# Reading a minibinder interface, mutation by mutation

The starting design was a 92-residue minibinder, and its target was a DUF1877 domain-containing protein from Streptomyces.

Target sequence: MGMSVTKWRLTEDEFIRGIDFLESRFEEAQGEEDWGEETNFSNFCEIGELWDLVSVAISGVPIPAQGVGSLVVLGGDMLGEVGEPGELITVLTRQEVAEAAHFLRDLSIDSIVSTCEQLSTLPDFVISEVRQKLEDLQYFYALAAQEGHLMVTRVYGP

Starting binder sequence: DEEFERNLAEDQEFVNELSAQLDKVEAELDPNDPKYENKKKMIKFSRKKLKAIERSMEEAYGYDEAERRESRQDRLEIVKFLRALLQVVKAQ

Modelled complex:
């Protein structure tokens, strides 16, 4: 099992309610996903274990994204020790969400995927999943920015 | 088993290298940096994960071959994540 990344969009009012509320919200969203419901970016976005491939795809080189691109996957300020021991939880401000959304809007996902197809040995289904995650992130960040939301990132794993 | 011991030695080298990089980054932190406290939190998190990797290595002596393989895959995934997180710390 690898490390897994999820994103959650929140209003400022929700965030101000503190860590116990965030943990409760994570558990509610996880329960919805476990029921096989199609959560369609209403309140979370699952990058999952593809976080490293998505980050490399965003950078366009064989190293993870840096600068504004790094905000998309792993950026933000770490909230104290939240959730289970060994989990990382970060928060992006409204401004950082807007910057990340702008960066993602300008990405050419078709060009990224075409480059992966030409230059990598990844199976086609992996490349297709990376495309899907990029499209999901592009949409999710755009929606969060439009609504003036903060973005919380949860990293969990072994 | 020679392969198992070579794998653990390699994994220990990853831990040692990451620990050394964390020491260097922590020593170079500027207390006046607006991100200082965040960087310290991420470094502390990374050190806790490195300790978890070392515990996984110690426990692996008691595992069968399939469990050792799974345990090692988990350790390598954590190493990959901590390398990425360290780049985030440096870039802030």
């Amino acid at each position: 099992m690898g490390m897994s990344v999820t994103k959650w969009r929140l209003t400022e009012d929700e965030f101000i309610r503190g860590i116990d509320f965030l943990e409760s919200r994570f558990e509610e969203a996880q329960g919805e996903e476990d029921w096989g419901e199609e959560t369609n970016f209403s309140n979370f976005c699952e990058i999952g274990e593809l976080w490293d491939l998505v980050s490399v795809a965003i950078s366009g080189v064989p190293i993870p994204a840096q600068g504004v691109g790094s905000l998309v996957v792993l950026g933000g300020d770490m909230l104290g020790e939240v959730g289970e021991p060994g989990e990382l939880i970060t928060v992006l401000t409204r401004q950082e969400v807007a910057e990340a959304a702008h960066f993602l809007r300008d990405l050419s996902i078709d060009s990224i995927v075409s480059t992966c197809e030409q230059l990598s040995t990844l199976p086609d289904f992996v490349i297709s999943e990376v495309r899907q995650k990029l499209e999901d992130l592009q949409y999710f960040y755009a929606l969060a920015a439009q609504e003036g939301h903060l973005m919380v990132t949860r990293v969990y794993g072994p | 088993d020679e392969e198992f011991e070579r794998n653990l030695a390699e994994d220990q080298e990853f831990v040692n290298e990451l620990s050394a990089q964390l020491d260097k980054v922590e020593a170079e932190l500027d207390p006046n940096d607006p991100k200082y406290e965040n960087k310290k939190k991420m470094i502390k998190f990374s050190r806790k994960k490195l300790k978890a990797i070392e515990r996984s290595m110690e426990e692996a002596y008691g595992y069968d071959e399939a469990e050792r393989r799974e345990s090692r895959q988990d350790r390598l995934e954590i190493v990959k994540f901590l390398r990425a997180l360290l780049q985030v710390v440096k870039a802030q």

The binder lay against a surface made largely of loops. Its helix 2 ran along target D77, M78, E81 and G86, while helix 3 faced target W51, D52, L88 and both ends of the chain. All structures and binding effects described here were computed, not measured. Each step was compared with the baseline, the best design up to that point.

## Step 1: Position 38

N to Q at position 38 was predicted to be detrimental to binding. In helix 2, N38 had rested against target D77 and hydrogen-bonded to the backbone of target M78. The longer glutamine kept both interactions, but binder K35 lost its salt bridge to target D77, and binder F45 and K49 also lost contacts. Despite gains elsewhere, the extra length seemed to unsettle the fit.

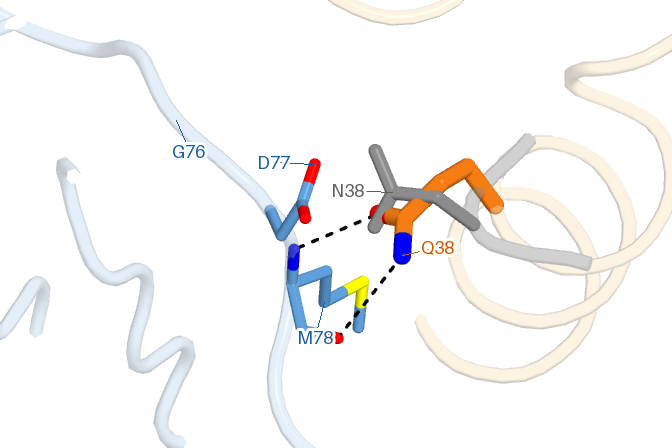
N to Q at binder position 38 beside target G76, D77 and M78, with the old side chain gray, the new one orange and target residues blue. Only one of the repeated predictions is pictured each time, with dashes for its possible hydrogen bonds; a bond that most other predictions lack is treated as absent in the text.

## Step 2: Position 81

According to the prediction, F to L at position 81 made the binder worse at holding the target. From helix 3, F81 had reached a hydrophobic pocket formed by target M3, W51, L74, L88 and V155. Leucine touched only W51 and V155, suggesting that it was too small to fill the space.

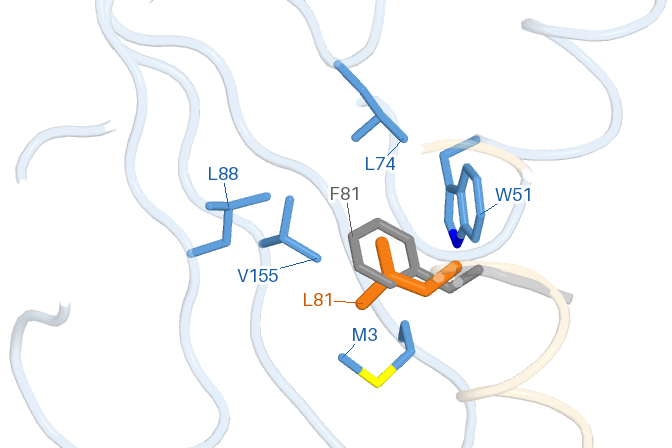
F to L at position 81, with target M3, W51, L74, L88 and V155.

## Step 3: Position 81

With D in place of F at position 81, the binder was expected to bind far less strongly. The complex could not be modelled reliably. Aspartate probably both underfilled the pocket and brought a charge into nonpolar surroundings.

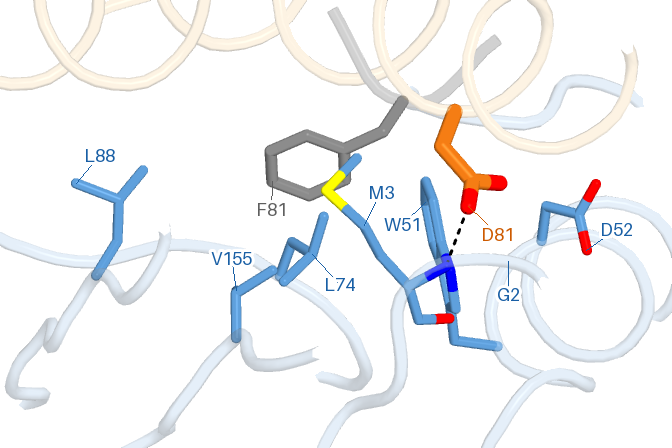
F to D at position 81, with target M3, W51, D52, L74, L88 and V155.

## Step 4: Position 87

Q to F at position 87 greatly impaired predicted binding. Q87, in helix 3, had no stable partner. Phenylalanine reached target I63, while binder F45 lost touch with target M78. This exchange did not readily explain so large a drop.

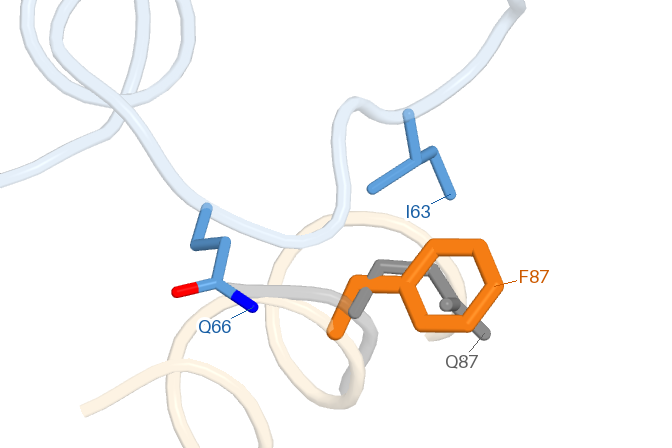
Q to F at position 87, near target I63 and Q66.

## Step 5: Position 80

Relative to the baseline, K to Y at position 80 was predicted to be highly detrimental. K80, in helix 3, had lain against target W51 and D52, forming a salt bridge with the latter. Uncharged tyrosine met target P62 instead, and binder A84 and L85 came away from target W51 and L88. Lysine apparently suited this spot by offering both a slender hydrocarbon stem and a positive tip.

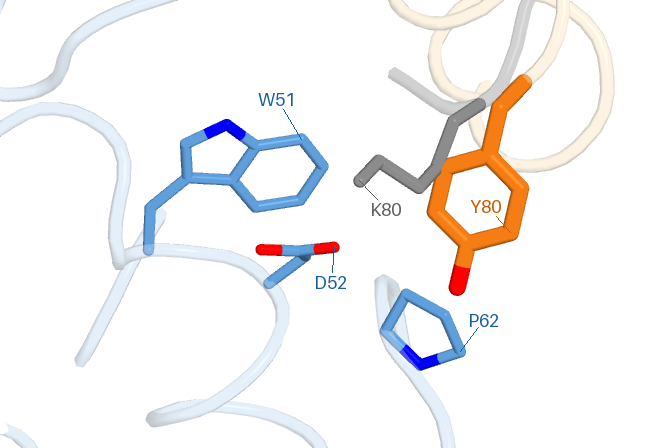
K to Y at position 80, with target W51, D52 and P62.

## Step 6: Position 81

The prediction was that F to I at position 81 left the binder much worse at holding the target. No dependable placement emerged. Isoleucine is as hydrophobic as leucine but branches nearer the backbone, so its shape may have been an even poorer substitute for the flat ring.

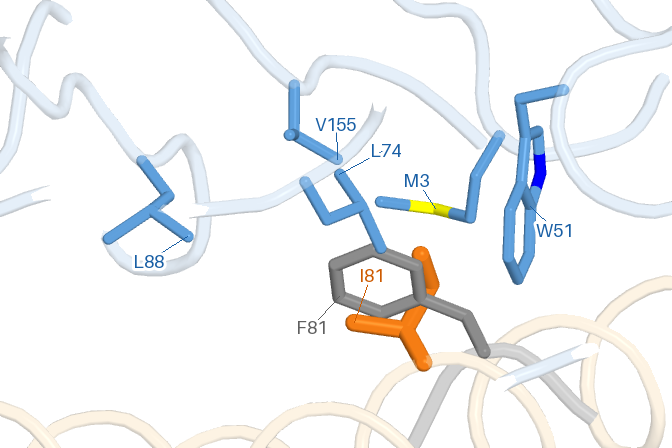
F to I at position 81, with target M3, W51, L74, L88 and V155.

## Step 7: Positions 35, 45 and 81

With K to R at position 35, F to M at position 45 and F to L at position 81, the binder was expected to bind much less strongly. Loop residue 35 switched its salt bridge from target D77 to E96. In helix 2, M45 kept target M78 and reached V82, but gave up G86, E87 and L88. Binder L81 touched only target V155. The drop exceeded that in step 2, so the other mutations probably contributed, in unknown shares.

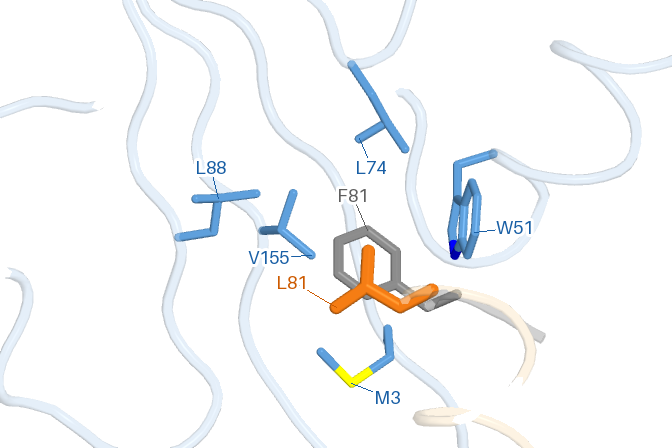
F to L at position 81 in step 7, with target M3, W51, L74, L88 and V155.

## Step 8: Positions 35, 49 and 80

K to N at position 35, K to H at position 49 and K to Y at position 80 together sharply impaired predicted binding. Binder N35 lost the salt bridge to target D77. In helix 2, H49 kept a hydrogen bond to the target's G86 backbone and reached M3, but lost the bond to P158. Binder Y80 hydrogen-bonded to target D52, without the charge pairing or W51 contact. Tyrosine alone had been very costly in step 5, so the other mutations could not be judged.

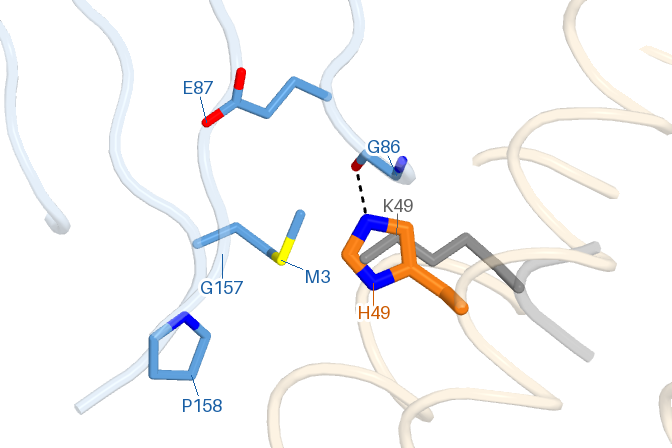
K to H at position 49, with target M3, G86, E87, G157 and P158.

## Step 9: Position 77

E to P at position 77 was modelled as highly detrimental to binding. Binder E77 had touched target G2, and the mutant could not be placed with confidence. Proline lacks the backbone NH needed for helical hydrogen bonding and may have distorted helix 3.

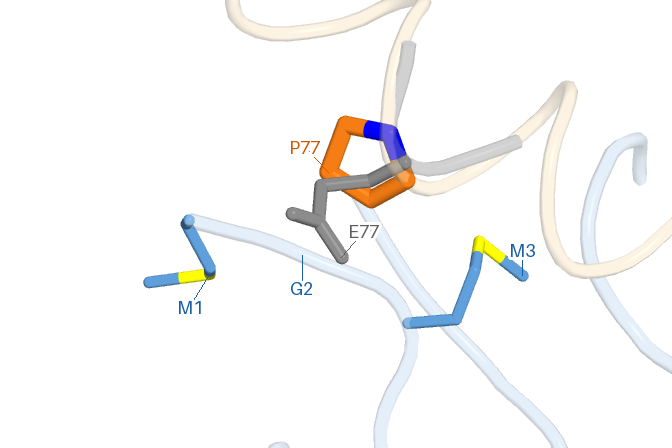
E to P at position 77, beside target M1, G2 and M3.

## Step 10: Positions 41, 80 and 81

According to the prediction, K to F at position 41, K to F at position 80 and F to W at position 81 made the binder far worse at holding the target. No reliable complex emerged. The mutations replaced the helix 2 lysine resting on target M78, removed the charge facing target D52 and enlarged the pocket ring. Crowding was plausible, but no single mutation could be blamed.

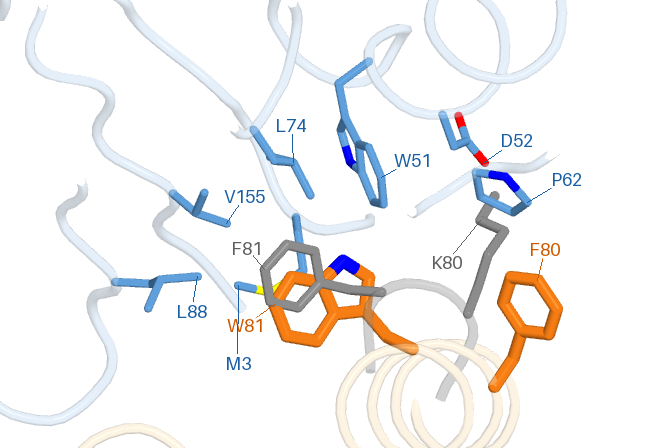
F to W at position 81 and K to F at position 80, with target M3, W51, D52, P62, L74, L88 and V155.

## Step 11: Position 80

With K changed to R at position 80, the binder was expected to bind far less strongly. Arginine retained the salt bridge to target D52 but lost lysine's snug fit against it and W51. Binder M42 also left target M78. Charge alone seemed insufficient, and, as with tyrosine, the W51 contact was missing.

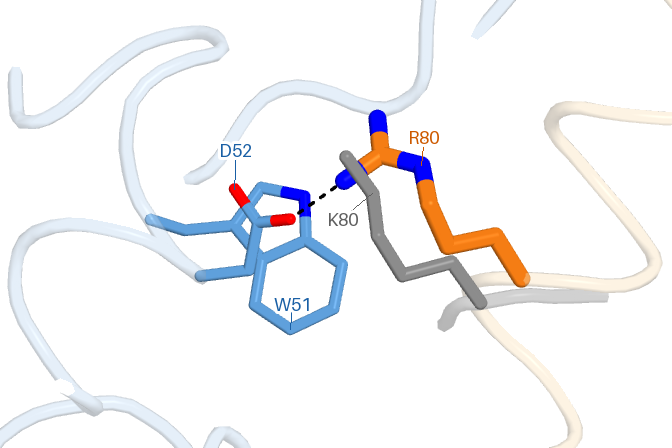
K to R at position 80, with target W51 and D52.

## Step 12: Positions 38, 48 and 74

N to Y at position 38, K to N at position 48 and D to Y at position 74 severely impaired predicted binding. Binder N38 and D74 had hydrogen-bonded to the target backbone at M78 and M1, and binder K48 had paired with target E81. With all of them replaced, the binding mode became uncertain and their effects could not be separated.

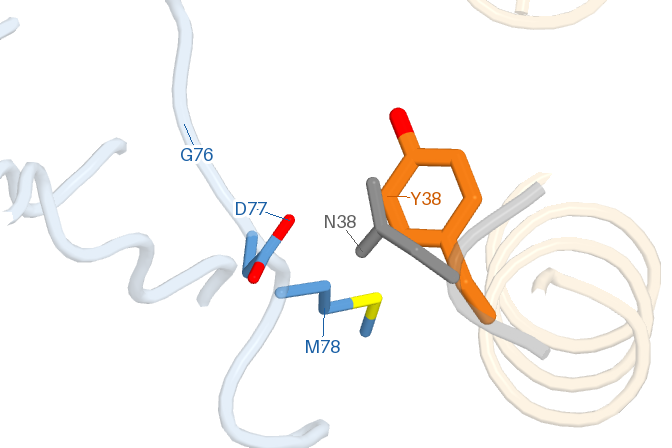
N to Y at position 38, near target G76, D77 and M78.

## Step 13: Position 38

N to K at position 38 was predicted to be very detrimental. Although acidic target D77 lay nearby, no convincing complex was found. Taken with step 1, this suggested that the site favored asparagine's short reach to the target backbone.

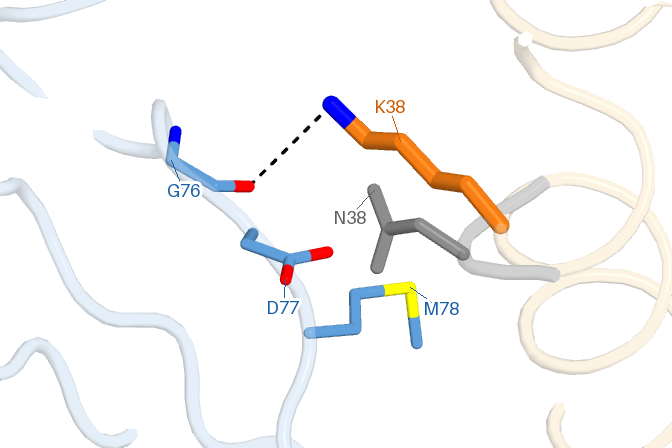
N to K at position 38, near target G76, D77 and M78.

## Step 14: Positions 44, 84 and 85

In the prediction, K to R at position 44, A to I at position 84 and L to V at position 85 made the binder much worse at holding the target. Binder R44 turned a glancing contact with target E81 into a salt bridge. In helix 3, the bulkier I84 still met target W51, but the shorter V85 only grazed target L88. The binder shifted, and its F45 lost target G86 and L88. The altered side-chain sizes may have reseated the helices, though none was tested alone.

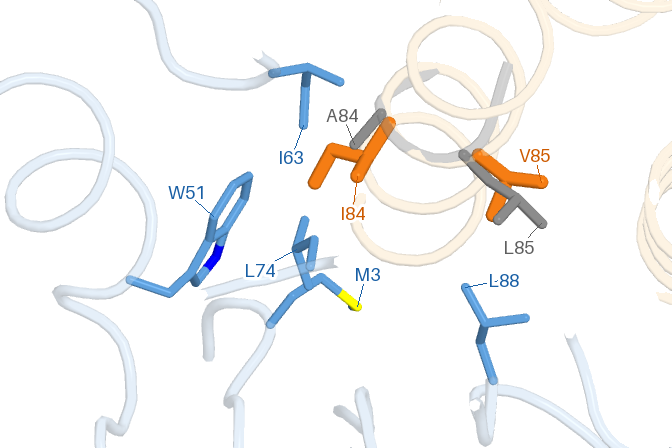
A to I at position 84 and L to V at position 85, with the old binder overlaid on the new pose, near target M3, W51, I63, L74 and L88.

## Step 15: Position 45

With F changed to Y at position 45, the binder was expected to bind more strongly. The ring stayed against target M78, G86 and L88, though not E87, and gained a hydrogen bond to the G86 backbone. Binder K49 lost its own bond to that backbone. Tyrosine probably suited this site by combining a nonpolar face with a hydroxyl for the exposed loop. This design became the baseline.

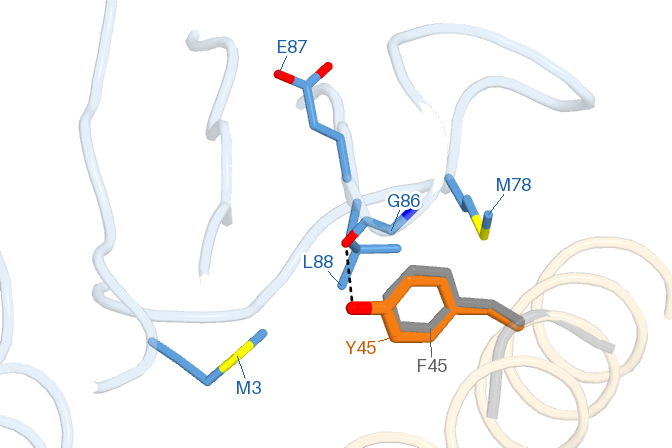
F to Y at position 45, with target M3, M78, G86, E87 and L88.

## Step 16: Positions 74, 81 and 92

D to T at position 74, F to I at position 81 and Q to K at position 92 greatly impaired predicted binding. Binder T74 still touched target P158, and binder residue 92 had no stable partner before or after. Binder I81 reached only target M3 and W51, losing L74, L88 and V155. Given step 6, isoleucine was the likeliest cause. The baseline from step 15 remained.

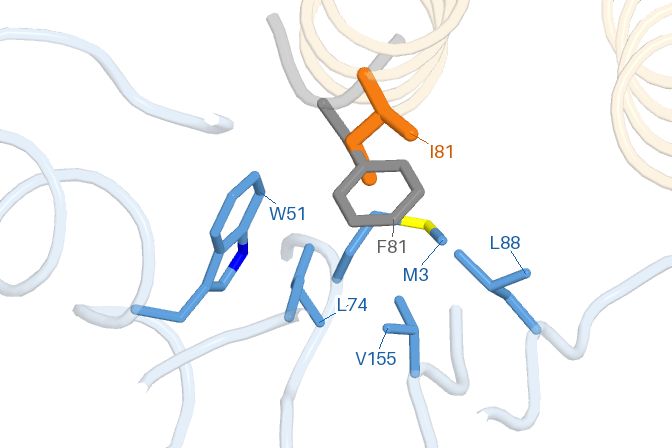
F to I at position 81 in step 16, with target M3, W51, L74, L88 and V155.

## Step 17: Positions 41, 52 and 91

K to R at position 41, A to R at position 52 and A to N at position 91 were together predicted to be beneficial. Binder R41 kept lysine's contacts with target M78 and G80 and added a hydrogen bond to the M78 backbone. Binder R52, in helix 2, merely brushed target P158. Late in helix 3, where alanine had skimmed target Q66, N91 hydrogen-bonded to the target's P64 backbone and rested against A65. The new bonds plausibly helped, although no mutation was isolated. All three were kept.

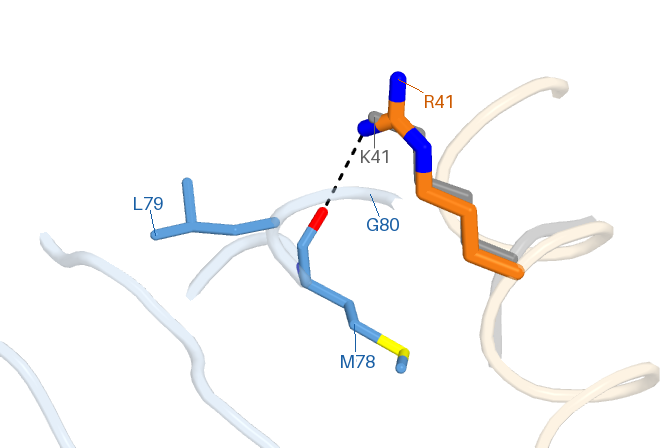
K to R at position 41, with target M78, L79 and G80.

## What the predictions favored for this target

The best design carried Y45, R41, R52 and N91, and its predicted binding was far better than at the start, with a confidently modelled interface.

Final binder sequence: DEEFERNLAEDQEFVNELSAQLDKVEAELDPNDPKYENKKRMIKYSRKKLKRIERSMEEAYGYDEAERRESRQDRLEIVKFLRALLQVVKNQ

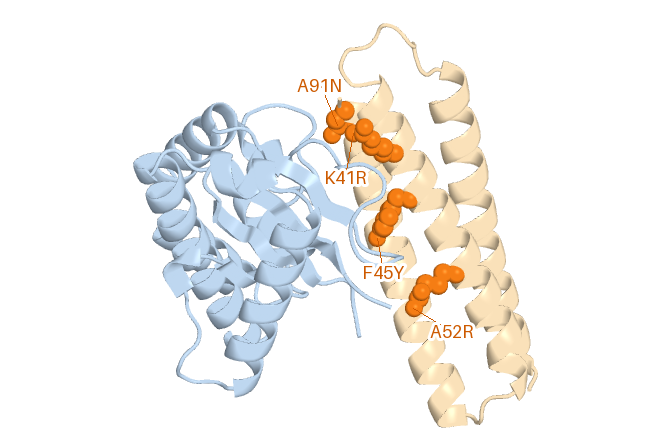
The final complex, with the target pale blue, the binder pale orange and side chains differing from the start as orange spheres.

On helix 3, the predictions favored phenylalanine at binder position 81, filling the pocket around target W51, L74 and L88, and lysine at position 80, lying along target W51 to reach D52. Binder A84 and L85 flanked this core.

Along the target's loops, they favored side chains able to hydrogen-bond to backbone: the binder's short N38 at target M78 and its aromatic Y45 at target G86. Binder R41 and N91 fitted that pattern but were supported only as part of a combination. Binder K35 and K44 supplied salt bridges to target D77 and E81.

The changes to avoid, by these predictions, were smaller or charged residues at binder position 81, bulkier ones at 80, longer ones at 38, proline at 77 and phenylalanine at 87.